# Designing a minibinder against the ribosomal processing protease Prp

An asparagine stood out at this site, a polar side chain amid a helical surface rich in alanine, leucine and isoleucine. It belonged to the target, the ribosomal processing cysteine protease Prp from Eubacteriales, and the binder facing it was a 79-residue miniprotein. All structures and binding outcomes here were computed, and none was measured.

Target sequence: MTQITELYRDNELIGFRVGGHANYSIPGRDIVCAAISALTINTINSIGELSDAEMEIQEGLNGNIQYCVVSKPDIITHTLLKAALIGYKNIAEQYPENVSIVERR

Starting binder: SMSPEEIVEKILEFLKEAGDPEAIEAMKKVAEKGAEKIELKVMLNYAENSTKYAEQGNPLLAQVFAMTLAGLIKHMAES

A model of the two together, with the target as the first chain:
């Protein structure tokens, strides 16, 4: 099961941790992992391309990743992180046995 | 570069092709409120990614980006 953790600073969403992501040939899991990765990569690239935000990105084994805005949040990072959250929630709703979303404050 | 009005038109064209009348109505509200150009660029990025994955024969990823776009538009129309 992939777990997506919302990361906050001063009650502001600043990023996500994506854990439990692994390469398997289990039916349905490859599709879910691909969707989460595409959304994650698009979000990180868009923040870098559209904003001057400083990011902290930590890559772990088996595709685990944590990404956070460490500079002051602005309209660009807020919009992109909100979009990512909406996308992750949509995936979790369609694949509840494969994906869970957890708040971490 | 594209004007905010041109970006709105491209987003609406995408939503019409997707057949999502609720998202179309929400997008009209977003445009009337005067969304920032950068917010519109984020929406367009999601529409373009949905189209890209559909052209690559990946309808599930295309759907992920289309649904995320619709959700973002509805969120912005309500705020």
């Amino acid at each position: 099961m992939t777990q997506i953790t919302e990361l906050y600073r001063d009650n502001e969403l600043i990023g996500f941790r994506v854990g439990g992501h692994a390469n398997y040939s289990i039916p349905g899991r490859d599709i879910v992992c691909a969707a989460i990765s595409a959304l994650t990569i698009n979000t990180i690239n868009s923040i870098g391309e559209l904003s001057d935000a400083e990011m902290e990105i930590q890559e772990g084994l088996n595709g685990n990743i944590q990404y956070c805005v460490v500079s002051k949040p602005d309209i660009i990072t807020h919009t992109l992180l909100k979009a990512a959250l909406i996308g992750y929630k949509n995936i979790a709703e369609q694949y509840p046995e494969n994906v869970s979303i957890v708040e971490r404050r | 570069s594209m004007s905010p009005e041109e970006i709105v038109e491209k987003i609406l064209e995408f939503l019409k092709e997707a057949g999502d009348p609720e998202a179309i109505e929400a997008m009209k509200k977003v445009a009337e409120k005067g969304a920032e150009k950068i917010e519109l660029k984020v929406m367009l990025n999601y529409a373009e990614n949905s189209t890209k994955y559909a052209e690559q024969g990946n309808p599930l990823l295309a759907q992920v980006f289309a649904m995320t776009l619709a959700g973002l538009i509805k969120h912005m129309a309500e705020s």

That asparagine was target Asn42, which formed hydrogen bonds with binder Asn45 and Asn49. The binder's third and fourth helices supplied most of the interface. Each variant carried one new binder mutation, made on the best design so far.

## Phe65→Asn

Judged against the starting design, Phe65→Asn sharply diminished predicted binding. The ring, on the binder's fourth helix, had rested against target Ala38, Leu39 and Asn42. With asparagine there, the complex could not be modelled reliably. A small amide probably could not replace the ring's broad nonpolar surface, even with a polar neighbor available.

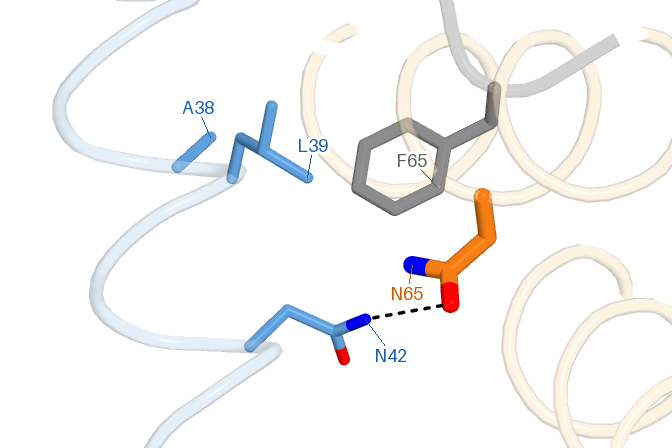
Phe65→Asn beside target Ala38, Leu39 and Asn42, with the old side chain gray, the new one orange and target residues blue. Throughout, dashed lines are the polar contacts of just the one model drawn; some don't hold up in repeat predictions, and the text doesn't count them.

## Ile38→Leu

Predicted affinity after Ile38→Leu turned out lower. Isoleucine, on the third helix, had nestled against target Leu50, Ile75 and Ile76, whereas leucine only grazed the two isoleucines. Binder Leu61 picked up target Ala38, but binder Glu36 lost target Ile75 and binder Met67 lost target Gln94. Since these side chains are isomers, shape was the likely problem.

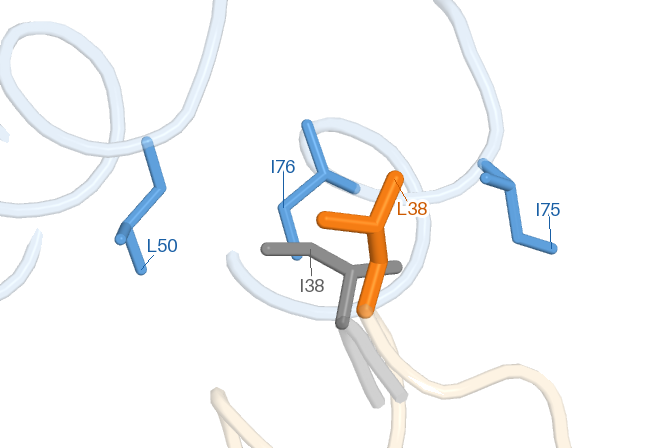
Ile38→Leu with target Leu50, Ile75 and Ile76.

## Ile38→Met

The Ile38→Met variant, also built from the starting design, was the weaker binder in the prediction. Methionine kept target Ile76 but gave up Leu50 and Ile75. Together with the leucine result, this suggested that hydrophobicity was not enough, and that the patch suited isoleucine's branching close to the backbone.

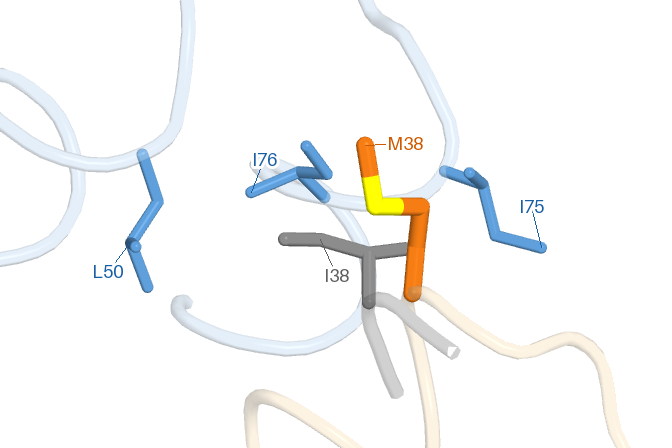
Ile38→Met with target Leu50, Ile75 and Ile76.

## Glu39→Trp

For Glu39→Trp, the computed verdict was strongly destabilizing for binding. Glutamate, on the third helix, had lain against target Ile75, presumably through its carbon stem. The tryptophan variant gave no trustworthy binding geometry, so crowding by the large, rigid indole was only a plausible guess.

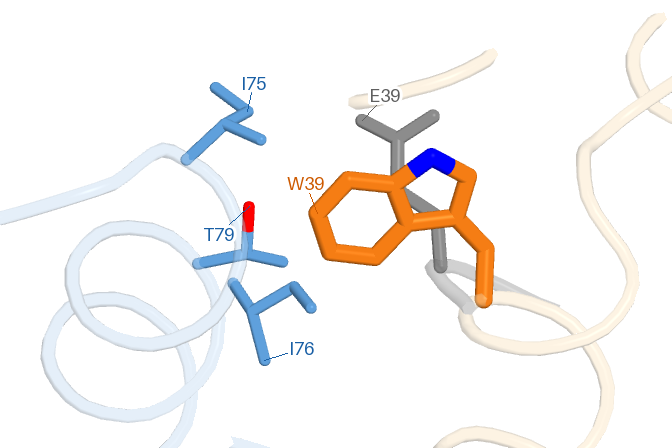
Glu39→Trp near target Ile75, Ile76 and Thr79.

## Asn45→Asp

Compared with the starting design, Asn45→Asp reduced predicted binding. This third-helix residue lost its hydrogen bond to target Asn42 and merely brushed Asn42 and Ser46, although binder Leu61 gained target Ala38. Aspartate has nearly the same shape as asparagine, but it lacks the amide's hydrogen bond donor and carries a charge that is costly to bury. Either could have contributed.

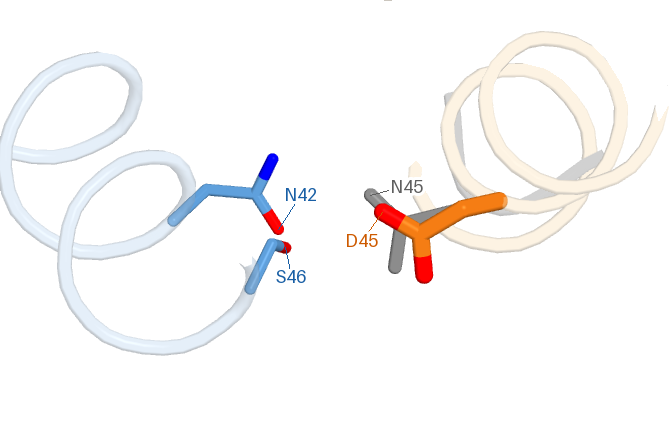
Asn45→Asp with target Asn42 and Ser46.

## Leu61→Ala

Modelled affinity fell with Leu61→Ala. Leucine, on the fourth helix, had covered target Ala35, while alanine made only glancing contact with target Ala38. Binder Tyr53 gained target Ala38, and binder Leu60 gained target Ala35 and Tyr95, without making up the difference. A lone methyl group was probably too little to fill the space opposite the target's alanines.

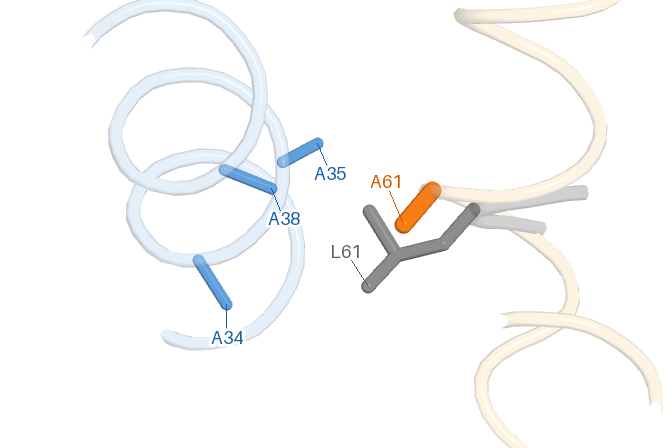
Leu61→Ala with target Ala34, Ala35 and Ala38.

## Asn45→Phe

The Asn45→Phe variant came from the starting design and was predicted to be a far weaker binder. No dependable docked arrangement emerged. Phenylalanine could not make the original hydrogen bond to target Asn42, and it added considerable bulk. Both replacements at this position pointed to a need for a small, neutral hydrogen bonding partner.

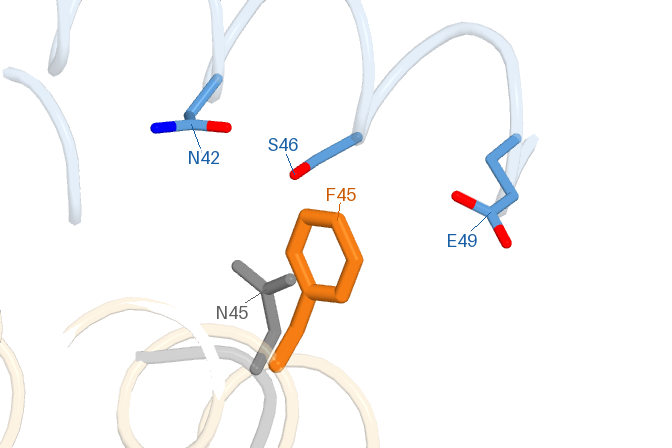
Asn45→Phe near target Asn42, Ser46 and Glu49.

## Leu61→Val

The prediction for Leu61→Val came back as stabilizing for binding. The side chain's contact moved from target Ala35 to Ala34. Binder Tyr53 gained target Ala38 and binder Thr68 gained target Ile86, while binder Met67 lost a backbone hydrogen bond with target Asn90.

Valine may have been the best-fitting size, filling more space than alanine while letting the helices settle better than leucine did. The Tyr53 contact alone could not explain it, having also appeared with alanine. This became the best design so far.

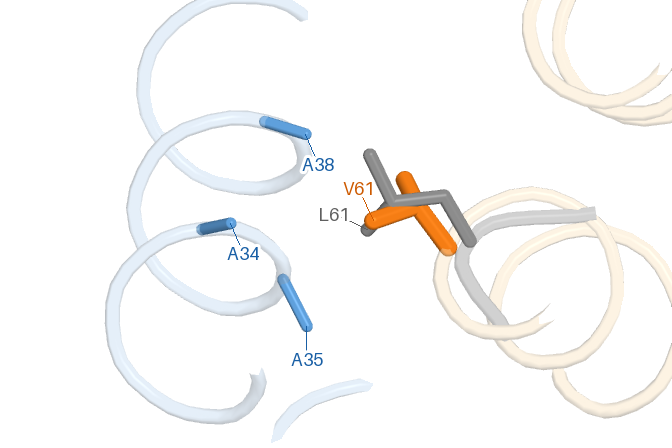
Leu61→Val with target Ala34, Ala35 and Ala38.

## Tyr53→Trp

Against the Val61 design, Tyr53→Trp weakened predicted binding. Both rings, projecting from the third helix, lay against target Ala38, so the contacts did not explain the drop. The larger ring evidently found no additional partner.

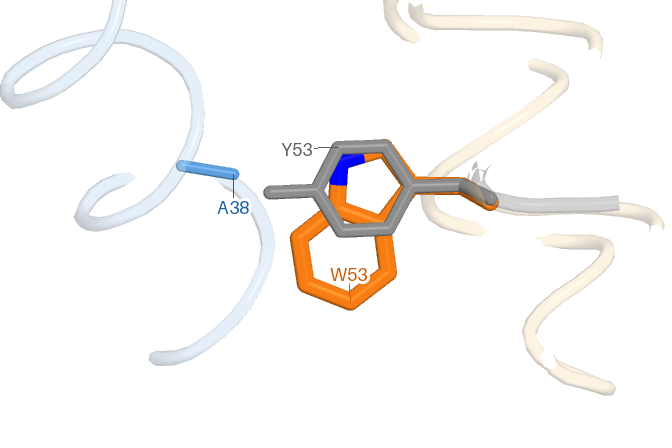
Tyr53→Trp with target Ala38.

## Leu60→Ile

Computed affinity following Leu60→Ile was essentially unchanged. Either side chain at this fourth-helix position met target Ile31. Binder Val61 gained target Ala35, while binder Thr68 lost target Ile86. The position appeared less particular about branching than binder position 38, and leucine was retained.

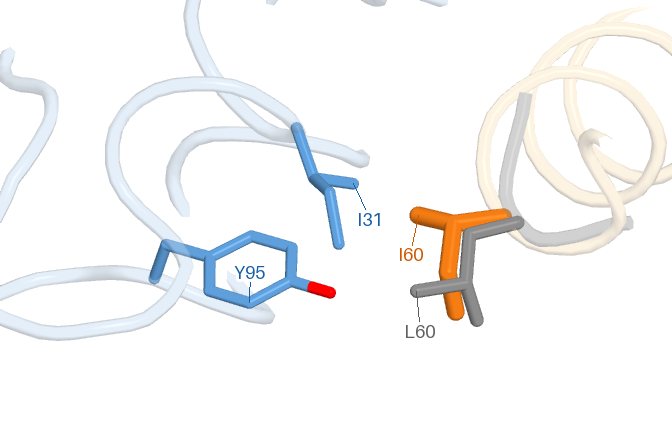
Leu60→Ile with target Ile31 and Tyr95.

## Leu60→Glu

Built from the Val61 design, the Leu60→Glu variant was modelled as a much weaker binder. Glutamate still reached target Ile31, so a lost contact was not the explanation. More likely, pressing a carboxylate against a hydrophobic surface stripped away water without supplying a polar partner, a penalty that leucine and isoleucine avoided.

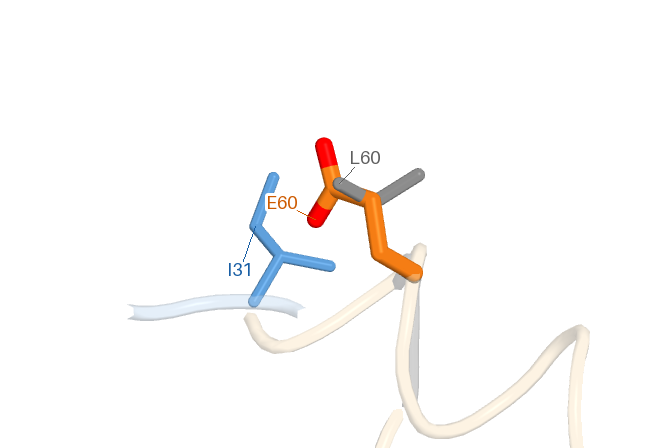
Leu60→Glu with target Ile31.

## Tyr53→Lys

Tyr53→Lys was computed to destabilize binding relative to the Val61 design. Tyrosine had covered target Ala38, but lysine found no consistent partner, and binder Thr68 lost target Ile86. Given the tryptophan result too, a moderately sized ring seemed to suit this spot better than a larger ring or a flexible, charged chain.

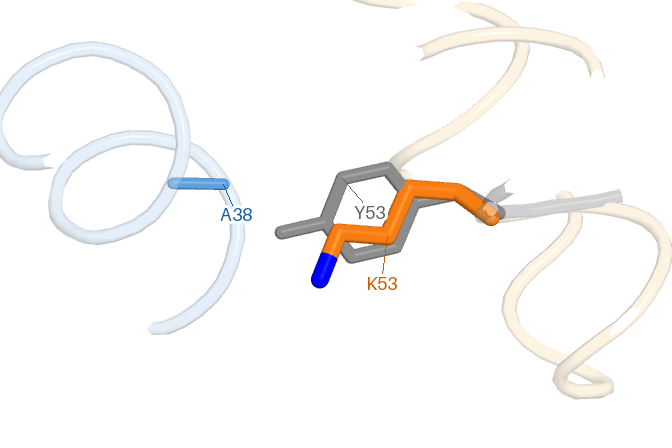
Tyr53→Lys with target Ala38.

## Val42→Ile

Measured against the Val61 design in the model, Val42→Ile greatly improved predicted binding. Valine, on the third helix, had contacted target Thr79 and Leu80. Isoleucine kept both and reached Ile76 as well. Binder Met67 recovered its backbone hydrogen bond with target Asn90, and binder Leu72 gained target Ala83. Contacts lapsed between binder Ile38 and target Leu50, binder Tyr46 and target Leu39, and binder Thr68 and target Ile86.

The extra carbon probably filled a hydrophobic gap while preserving valine's branching. The best design so far now carried Val42→Ile/Leu61→Val.

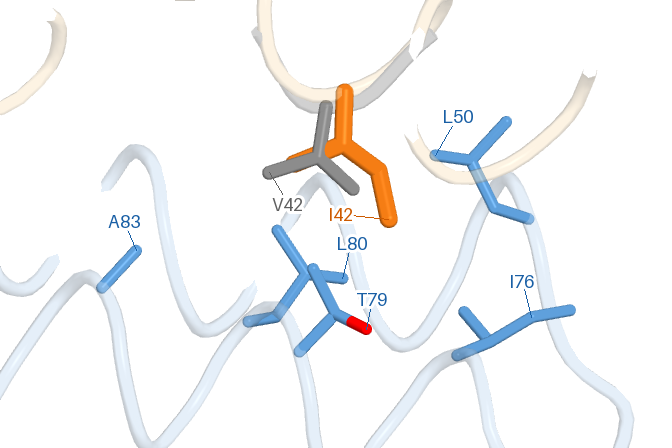
Val42→Ile with target Leu50, Ile76, Thr79, Leu80 and Ala83.

## Met67→Phe

Predicted affinity after Met67→Phe was lower than for the Ile42 design. Methionine, on the fourth helix, had lain along target Asn90 and Gln94 and had a backbone hydrogen bond with Asn90. Phenylalanine lost that bond and only skimmed Asn90. A flexible chain may have followed this polar edge more easily than a rigid ring.

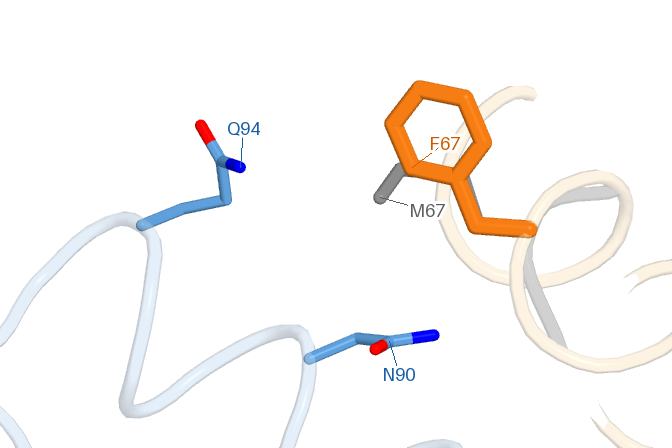
Met67→Phe with target Asn90 and Gln94.

## Leu72→Phe

The Leu72→Phe variant, made from the Ile42 design, was expected to bind far more weakly. On the fourth helix, phenylalanine kept leucine's contacts with target Ala83 and Ile86 and added Thr79. Binder Ile38 and Tyr46 also regained target Leu50 and Leu39, respectively. However, binder Glu36, Ile38 and Glu39 all lost target Ile75. The ring may have acted as a wedge, shifting the start of the third helix off its seat.

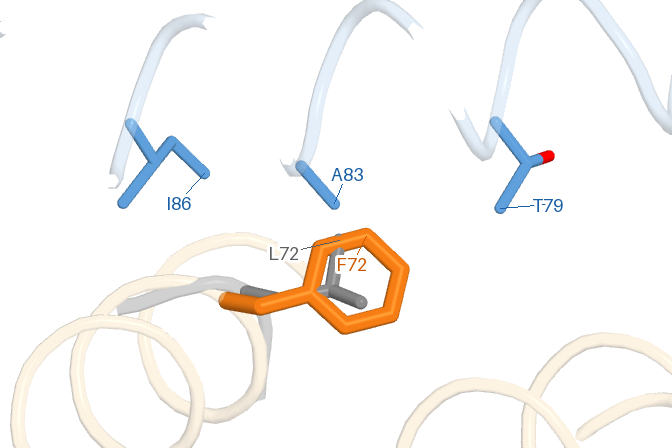
Leu72→Phe with target Thr79, Ala83 and Ile86.

## Leu60→Phe

For Leu60→Phe, the modelled verdict was stabilizing for binding. Leucine had met only target Ile31, whereas the ring spread across Ile31, Val32, Ala35 and Tyr95. Binder Ile38 traded target Ile75 for Leu50, and binder Met67 lost both its Asn90 hydrogen bond and its Gln94 contact on the target.

The wider nonpolar coverage apparently outweighed those losses, consistent with isoleucine being tolerated here and glutamate penalized. Phe60 joined Ile42 and Val61 in the best design so far.

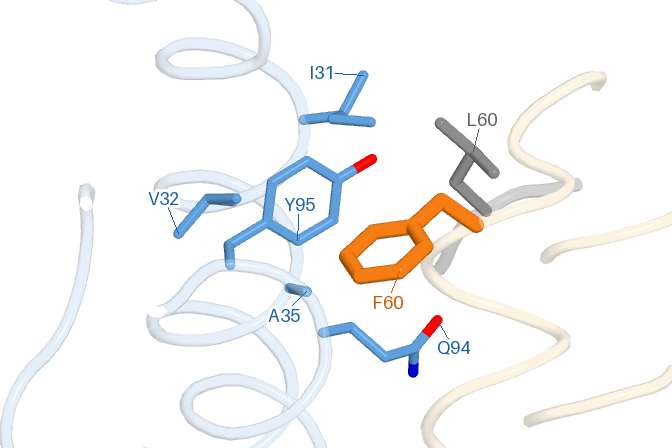
Leu60→Phe with target Ile31, Val32, Ala35, Gln94 and Tyr95.

## Glu39→Val

Judged against the Phe60 design, Glu39→Val made no real difference to predicted binding. Valine leaned on target Ile75 just as glutamate had. The charge therefore seemed dispensable, which fitted the idea that tryptophan's trouble had been its bulk. Glutamate stayed in place.

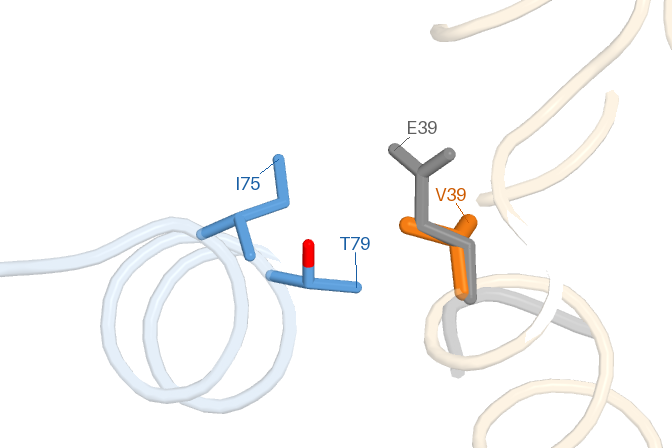
Glu39→Val with target Ile75 and Thr79.

## What this target wants from a binder

The best design overall was Val42→Ile/Leu60→Phe/Leu61→Val. It was predicted to bind far better than the starting design, with a confidently modelled interface.

Final binder: SMSPEEIVEKILEFLKEAGDPEAIEAMKKVAEKGAEKIELKIMLNYAENSTKYAEQGNPFVAQVFAMTLAGLIKHMAES

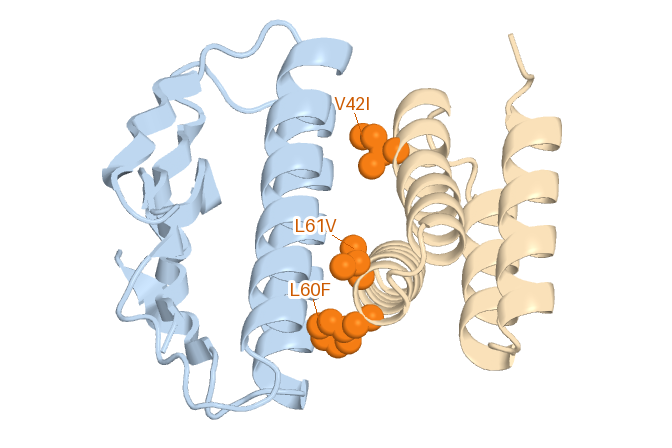
The whole final complex, with the target pale blue, the binder pale orange and side chains that differ from the start shown as orange spheres.

The predictions favored closely fitted hydrophobic side chains around a polar center. At that center, binder Asn45 and Asn49 hydrogen-bonded to target Asn42, although only Asn45 was varied. Binder Phe65 lay alongside, over target Ala38 and Asn42.

On one side, they favored isoleucine at binder positions 38 and 42, together covering target Leu50, Ile76, Thr79 and Leu80. On the other, they favored a nonpolar ring at position 60 for target Ile31, Val32, Ala35 and Tyr95, a compact valine at 61 for target Ala34 and Ala35, and tyrosine at 53 for target Ala38. Flexible Met67 and aliphatic Leu72 were worth keeping on the binder, while position 39 accepted either glutamate or valine.

The changes to avoid, by these predictions, were charged replacements at binder positions 45, 53 and 60, a small polar residue at 65, alanine at 61, and leucine or methionine at 38. Bulkier aromatics were also disfavored at 39, 45, 53, 67 and 72. Of the places where a larger ring was tried, only position 60 rewarded it, probably because a broad hydrophobic patch lay within reach.